The target was the UPF0102 protein C0622_09675 from Desulfuromonadaceae.

Target sequence: MEPAITVKRSPVSVRPPCIVKPLLVCGNIWSVAVTDERLALGAWGEEQAVHYLEKLGMKILERNYRTPVGEIDIVARQRKLLVFVEVKTRRSNAFGTPQEAVGPRKQQQIIRTAQWYLQNLGETRLQPRFDVVAVLGRGNGAAEITHLVDAFSL

Starting binder sequence: QAANNMSPAEIRRVYERYYERMKRGYRRLRREGRLEAARRHYEAYARVLEEFGPPELLEEFKRRFEALQ

The two are predicted to dock like this:
């Protein structure tokens, strides 16, 4: 089996722009191409996650909520819960399945961003909850979803 | 760990939202005069669709994108 690194050499960057300005410019060109691919993959994973959360009965309040202190992929409501969701999207041939956990620095970023959201919302009786939705591509139009409810807390 | 079993109609709805998201970004980049970036935006989305989507949706969305231009 080809490792995930082989995917980086595959058609994802079928035409590296080139090459004639190698260091900073090529790094910038490769960074832009990789960023486009990562953004498109993330967008696909987000649509899968949104559909899944709506199927659970959640109302989506925000997508790509950005603040000076961080960002949250999805803010959703389920009854009296205000659910802050991190979406992790992976290709099937990576080591992504056991690594649905969110590291401490990212947890703090999400928590700070959620506090920002709550301050702008004003006083509320909603209870915050932090979830992770891991989306794994299968190549048949559907995704495999792993939903870590209450994955971390304040 | 939850398995996500979707009907064909649910799969189509997800890919419709994915396509519409690409289309909004594409149109914005074209309005800004960034034609090469707009092309790369579509190509990045299309590559993900090719990797994960069923082939019949890929061909349909390619035709819809060609009609958009």
């Amino acid at each position: 089996m080809e490792p995930a690194i082989t995917v980086k050499r595959s058609p994802v960057s079928v035409r590296p722009p080139c090459i004639v300005k190698p260091l900073l410019v090529c790094g910038n060109i490769w960074s832009v191409a990789v960023t486009d691919e990562r953004l498109a993959l993330g967008a696909w994973g987000e649509e899968q996650a949104v559909h899944y959360l709506e199927k659970l009965g959640m109302k989506i309040l925000e997508r790509n909520y950005r603040t000076p202190v961080g960002e949250i992929d999805i803010v959703a409501r389920q009854r009296k819960l205000l659910v802050f969701v991190e979406v992790k999207t992976r290709r099937s041939n990576a080591f992504g399945t056991p690594q649905e956990a969110v590291g401490p620095r990212k947890q703090q970023q999400i928590i700070r961003t959620a506090q920002w959201y709550l301050q702008n919302l004003g006083e509320t009786r909603l209870q915050p909850r932090f979830d992770v939705v891991a989306v794994l591509g299968r190549g048949n139009g559907a995704a495999e979803i792993t939903h870590l409810v209450d994955a971390f807390s304040l | 760990q939850a398995a996500n079993n979707m009907s064909p109609a649910e799969i189509r709805r997800v890919y419709e939202r994915y396509y519409e998201r690409m289309k909004r970004g594409y149109r914005r980049l074209r309005r800004e005069g960034r034609l090469e970036a707009a092309r790369r935006h579509y190509e990045a989305y299309a590559r993900v669709l090719e990797e994960f989507g069923p082939p019949e949706l890929l061909e349909e969305f390619k035709r819809r994108f060609e009609a958009l231009q």

All structures and effects described here were predicted by computation and assessed at the binding interface, rather than measured.

## Mutant 1: R40N

R40N, in the binder's second helix, was predicted to improve binding. Arg40 had formed a salt bridge with target Asp36, whereas Asn40 only grazed target Val32 and Asp36. Binder Arg17 also lost its salt bridge to target Glu47. These losses do not explain the gain, though a short, neutral side chain may be easier to accommodate here. The mutant became the parent sequence, the base for further edits.

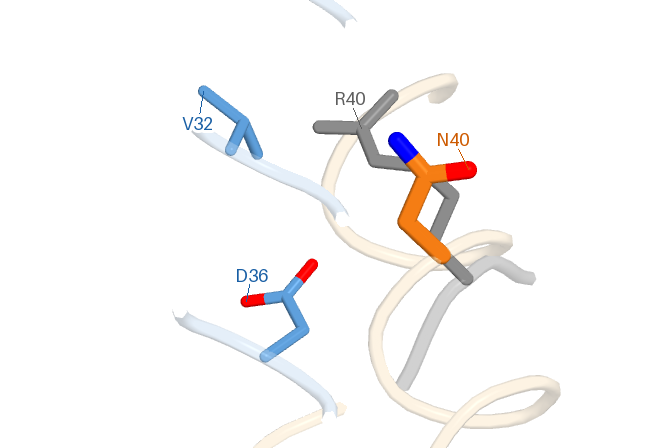
R40N, with the old side chain in gray, the new one in orange, and target Val32 and Asp36 in blue. Only one of the repeated predictions is pictured each time, with dashes for its possible hydrogen bonds; only those that persist from model to model count as bonds in the text.

## Mutant 2: Y19F

In the first helix, Y19F was predicted to impair binding severely. Tyr19 had no consistent contact with the target, yet without its hydroxyl the binder could not be placed reliably. The interface offers no explanation, but the hydroxyl may have supported the binder's own fold. Tyr19 was retained.

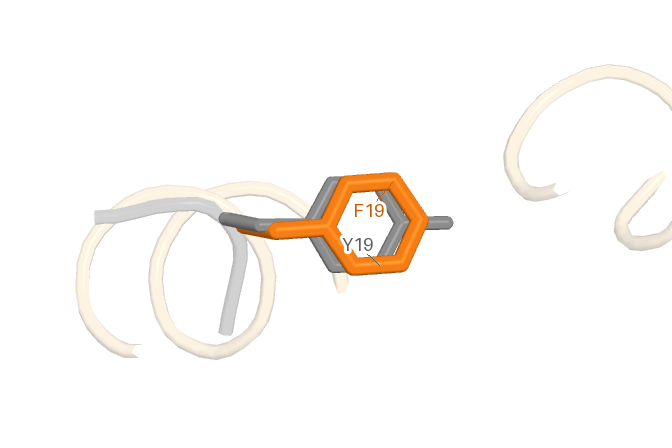
Y19F overlaid on the parent's pose, with no target residue near enough to draw.

## Mutant 3: A2G

The edit A2G, in the binder's N-terminal strand, impaired predicted binding. Ala2 had rested against target Tyr52 and Ile145 and shared a backbone hydrogen bond with Ile145. Gly2 kept only a faint contact with Ile145. Glycine removes the methyl group and frees the backbone, which probably loosened the pairing between binder and target strands. The parent sequence was unchanged.

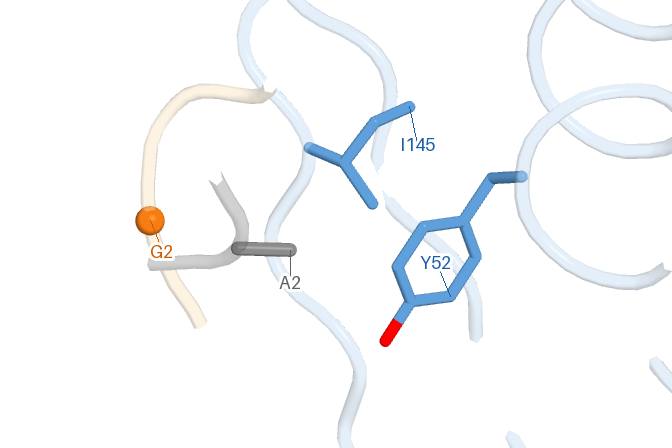
A2G beside target Tyr52 and Ile145.

## Mutant 4: A2W

At the same strand position, A2W was predicted to impair binding greatly. Trp2 lay against target Glu144 and Ile145, but the backbone hydrogen bond was gone and the binder shifted. Binder Tyr15 lost its packing and hydrogen bond with target Trp44, and binder Met6 left target Ala142. Making room for the bulky indole seems to have disturbed contacts well beyond the strand. The edit was dropped.

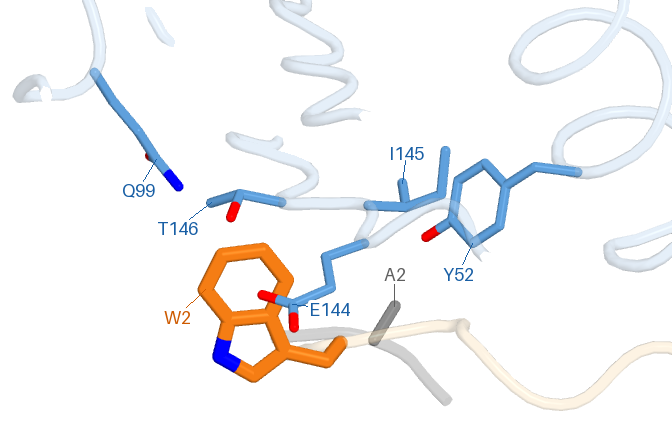
A2W among target Tyr52, Gln99, Glu144, Ile145 and Thr146.

## Mutant 5: V14M

With V14M, in the first helix, predicted binding was strongly impaired. Val14 had fitted against Glu47, Gln48 and His51 on a target helix. Met14 lost the His51 contact, and binder Arg17 stopped packing against target Glu47, although binder Tyr18 gained a contact there. A long, flexible side chain probably suited the space between the helices less well than compact valine, which was kept.

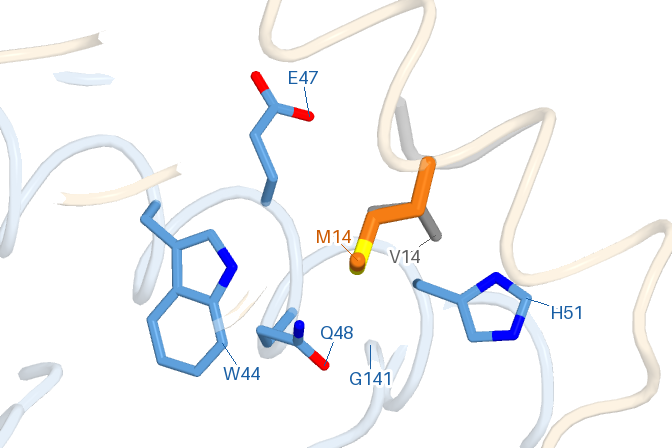
V14M with target Trp44, Glu47, Gln48, His51 and Gly141.

## Mutant 6: F52D

F52D, at the end of the second helix, was predicted to impair binding drastically. Phe52 had nestled among target Leu41, Trp44, Arg91, Gly137 and Arg138, with its backbone hydrogen-bonded to target Gly141. The mutant gave no dependable model of the complex. Aspartate is small, charged and costly to remove from water, so it was presumably a poor replacement for the ring, even with arginines nearby. Phe52 stayed.

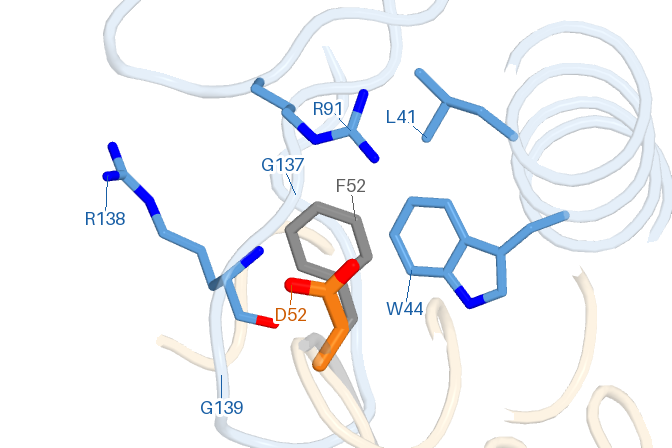
F52D superimposed on the parent's pose, with target Leu41, Trp44, Arg91, Gly137, Arg138 and Gly139.

## Mutant 7: R13K

The first-helix edit R13K left predicted binding essentially unchanged. Neither Arg13 nor Lys13 made a lasting contact with the target. Exchanging one positive side chain for another at such a position apparently disturbed little, and the parent sequence kept its arginine.

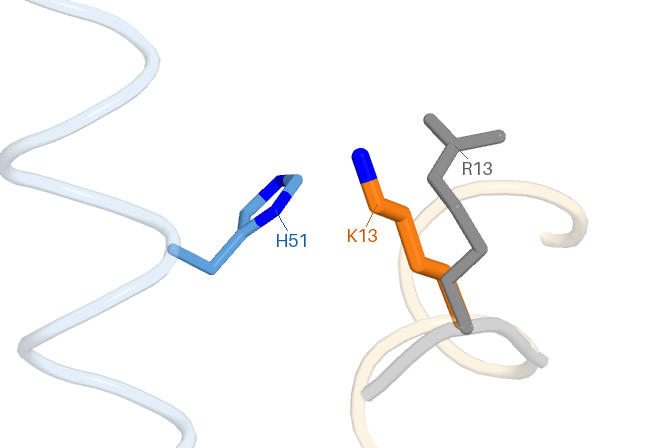
R13K near target His51.

## Mutant 8: Y45I

Y45I, in the second helix, brought a large predicted impairment of binding. The ring of Tyr45 had covered target Ala40 and Ala43, and with isoleucine the binder's position became uncertain. Alanines present a shallow, nonpolar surface that a broad ring can reach and cover, which the shorter, branched side chain probably could not do. The edit was not carried forward.

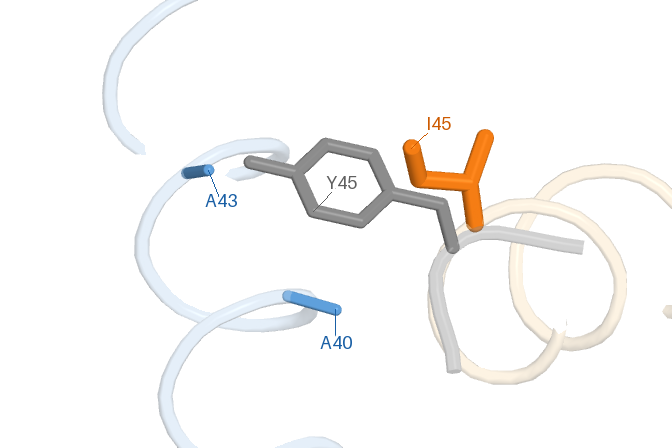
Y45I laid over the parent's pose, with target Ala40 and Ala43.

## Mutant 9: Y18F

In the first helix, Y18F was predicted to improve binding. Tyr18 had packed against target Ala43 and Trp44 and made a hydrogen bond to the backbone of target Ala40. Phe18 kept the packing without that bond. A hydroxyl entering an interface must give up bonds to water, and here its new partner may not have repaid the cost. This mutant became the parent sequence, now carrying R40N/Y18F.

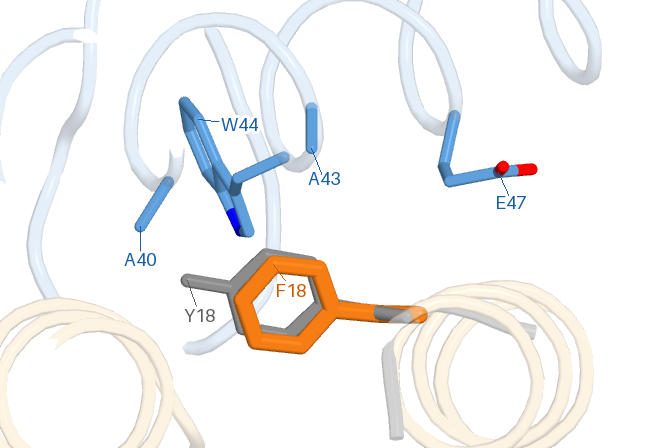
Y18F beside target Ala40, Ala43, Trp44 and Glu47.

## Mutant 10: R17K

One residue earlier in that helix, R17K was predicted to impair binding sharply. Arg17 had lain along target Glu47 while forming a salt bridge with target Glu54, but Lys17 kept only the Glu47 contact. Binder Arg13 took up a bridge to Glu54, and binder Asn5 lost its hydrogen bond to target Lys55. Since the charge was conserved, arginine's reach and broad guanidinium group were probably what mattered. Arg17 was retained.

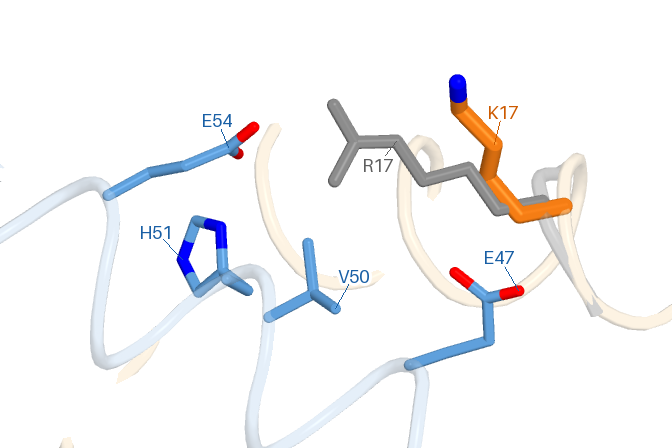
R17K with target Glu47, Val50, His51 and Glu54.

## Mutant 11: N40Y

N40Y, in the second helix, impaired predicted binding. Asn40 had brushed target Val32 and Asp36, and Tyr40 made only a marginal contact with Asp36. Binder Ala44 and Arg47 gained packing against target Glu37, so the contacts give no clear reason for the decline. Asparagine had now fared better than both arginine and tyrosine, suggesting a preference for a smaller side chain. It remained in the parent sequence.

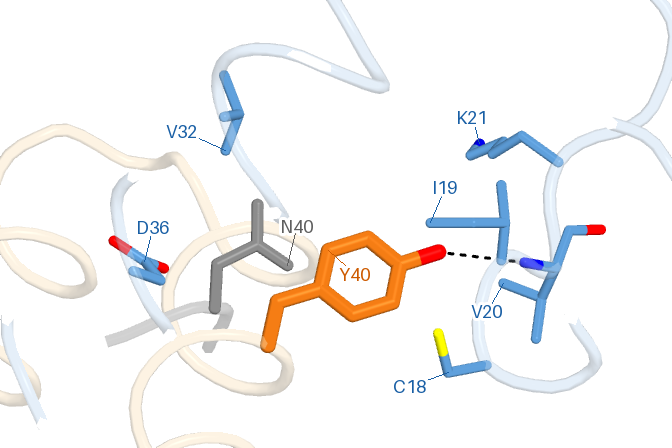
N40Y with target Val32, Asp36 and the stretch from Cys18 to Lys21.

## Mutant 12: P54L

In the loop after the second helix, P54L was predicted to impair binding heavily. Pro54 had sat against target Gly141, whereas the leucine mutant could not be positioned with any certainty. Proline restricts the backbone and may have shaped the turn that presented binder Phe52 to the target. Leucine, although also nonpolar, offers no such restraint. The edit was set aside.

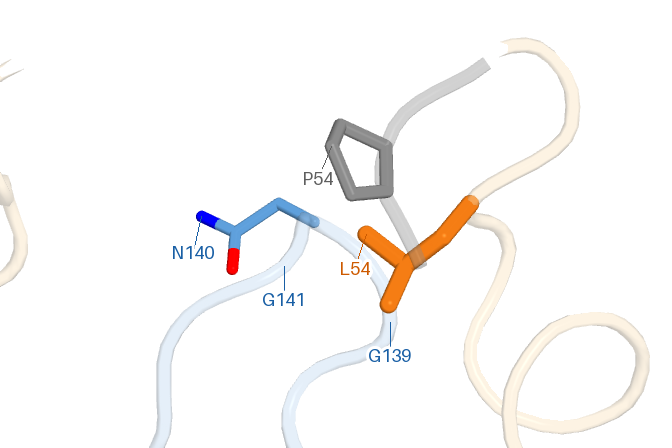
P54L overlaid on the parent's pose, with target Gly139, Asn140 and Gly141.

## Mutant 13: N5W

N5W, in the loop following the binder's strand, greatly impaired modelled binding. The backbone of Asn5 had made a hydrogen bond to target Lys55, while Trp5 found no steady partner. The binder moved, and its Tyr15 lost contact with target Trp44 and a hydrogen bond to target Gly141. Asparagine readily adopts turn conformations, so tryptophan may have reshaped the loop. The parent sequence kept Asn5.

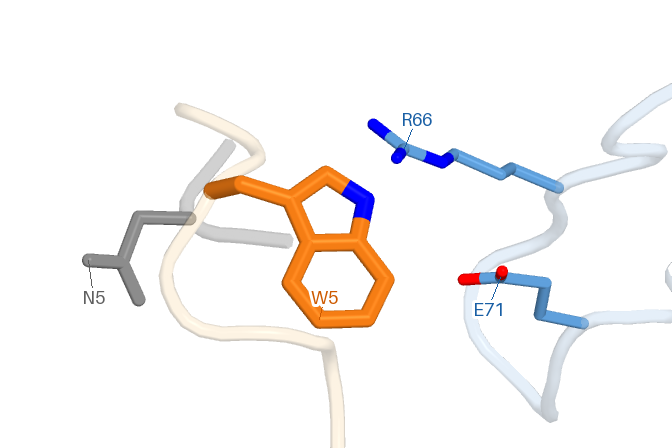
N5W, with the parent binder laid onto the new pose and target Arg66 and Glu71 shown.

## Mutant 14: F18M

The first-helix edit F18M was predicted to impair binding severely. Phe18 had pressed against target Ala43 and Trp44, but with methionine no reliable bound arrangement emerged. Both tyrosine and phenylalanine had supported this packing, which suggests that the site needed a flat, rigid ring as well as nonpolar character. Phe18 was kept.

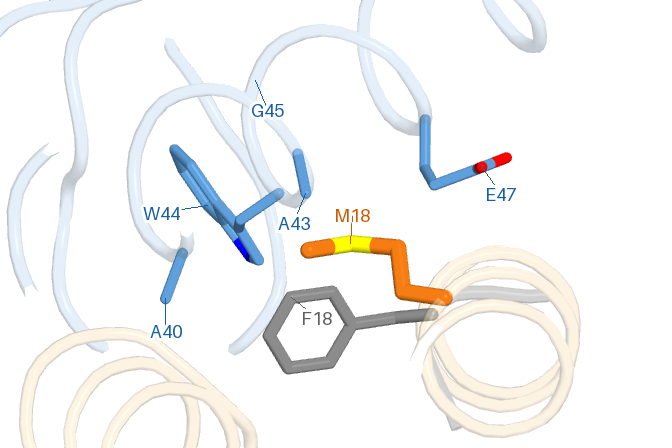
F18M superimposed on the parent's pose, with target Ala40, Ala43, Trp44, Gly45 and Glu47.

## Mutant 15: M6Q

M6Q, in the loop before the first helix, was predicted to make little difference to binding. Met6 had packed against target His51 and Ala142. Gln6 instead formed hydrogen bonds with target Gln48 and the backbone of target Ala143, while binder Ile11 picked up the Ala142 contact. The new interactions apparently balanced those lost, and the parent sequence retained Met6.

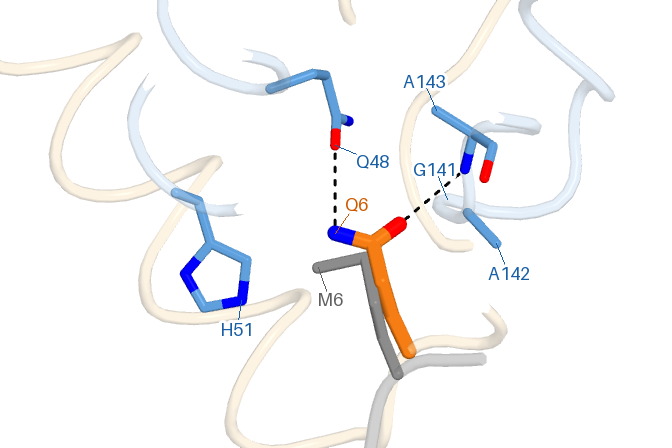
M6Q among target Gln48, His51, Gly141, Ala142 and Ala143.

## Mutant 16: V14L

With V14L in the first helix, binding was predicted to be much impaired. Leu14 touched target Glu47, Gln48 and His51, as valine had. Elsewhere, the second helix gained packing against target Glu37 and Leu41, but binder Tyr15 parted from target Gly141 and binder Met6 from target Ala142. Leucine and methionine both fared poorly, suggesting that a side chain larger than valine fitted only at the expense of neighboring contacts. Val14 stayed.

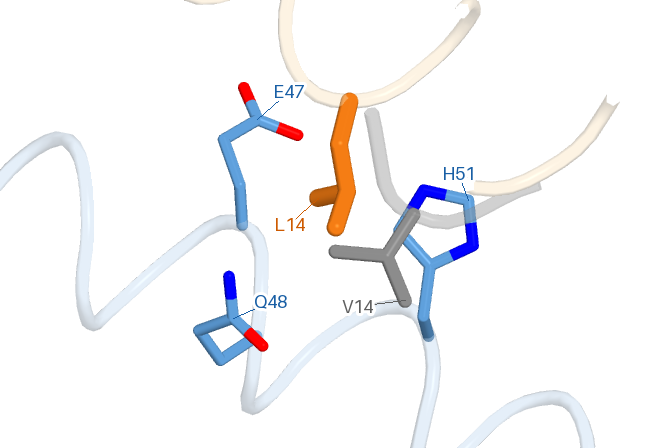
V14L against target Glu47, Gln48 and His51.

## Mutant 17: A2I

A2I, in the N-terminal strand, was predicted to improve binding. In this parent, Ala2 only skimmed target Glu144 and Ile145, and Ile2 touched target Ile145 and Thr146 just as lightly. Binder Val48 gained packing against target Leu41, and binder Phe52 a backbone hydrogen bond with target Asn140. Meanwhile, binder Met6 lost contact with target His51, and binder Tyr15 with target Trp44.

These mixed changes do not settle the cause. Isoleucine is β-branched and favors extended backbones, so it may have steadied the strand while avoiding glycine's flexibility and tryptophan's bulk. The edit was kept.

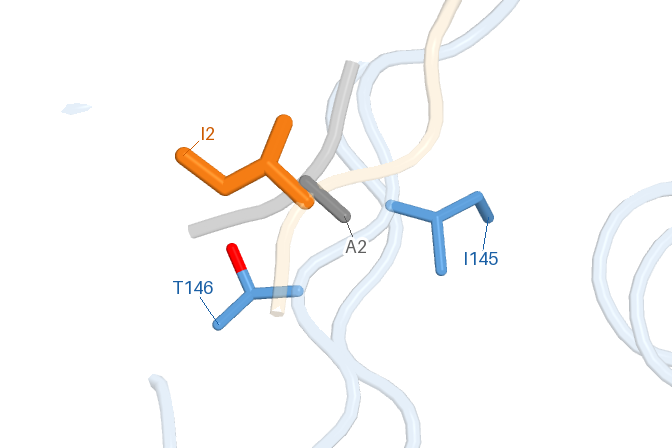
A2I beside target Ile145 and Thr146.

## The resulting design

The best design overall carried A2I/Y18F/R40N. It was predicted to bind far better than the starting sequence, and its interface was modelled with confidence.

Final binder sequence: QIANNMSPAEIRRVYERFYERMKRGYRRLRREGRLEAARNHYEAYARVLEEFGPPELLEEFKRRFEALQ

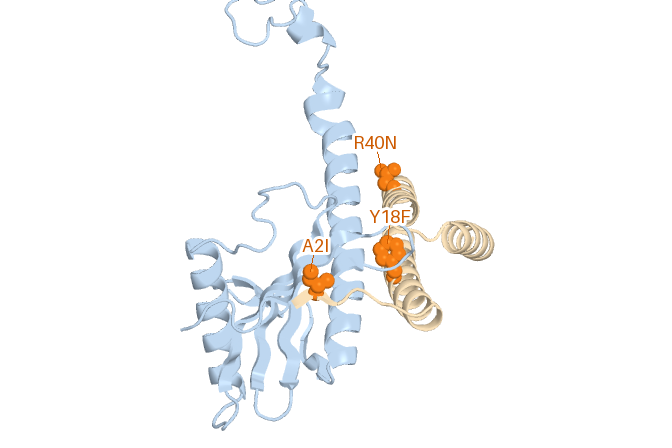
The final complex, with the target in pale blue, the binder in pale orange and the side chains that differ from the start as orange spheres.

## What this target wants from a binder

The predictions favored aromatic side chains over the target's nonpolar patch of Ala40, Leu41, Ala43 and Trp44. Binder Phe18, Tyr45 and Phe52 covered it together with Val48, and every non-aromatic replacement tried for those rings was very costly. At position 18, a ring without the hydroxyl was preferred.

Farther along the same target helix, the models favored compact valine at binder position 14, over leucine or methionine, and arginine over lysine at position 17, reaching target Glu54. Other salt bridges, not tested by edits, joined binder Glu10 to target Lys55, binder Arg21 to target Glu46 and Glu47, and binder Glu51 to target Arg91.

Backbone hydrogen bonds tied the binder's strand to target Ile145 and His147, and the end of its second helix to target Asn140 and Gly141. In and around these segments, the predictions favored binder Ile2, Asn5 and Pro54, probably for their effect on backbone shape. They argued against glycine at position 2, tryptophan at 2 or 5, and leucine at 54.

Binder position 6 tolerated glutamine and position 13 lysine, while position 40 did best with asparagine, even at the cost of a salt bridge. A lack of target contacts did not make a residue safe to change, since the predictions strongly favored keeping binder Tyr19.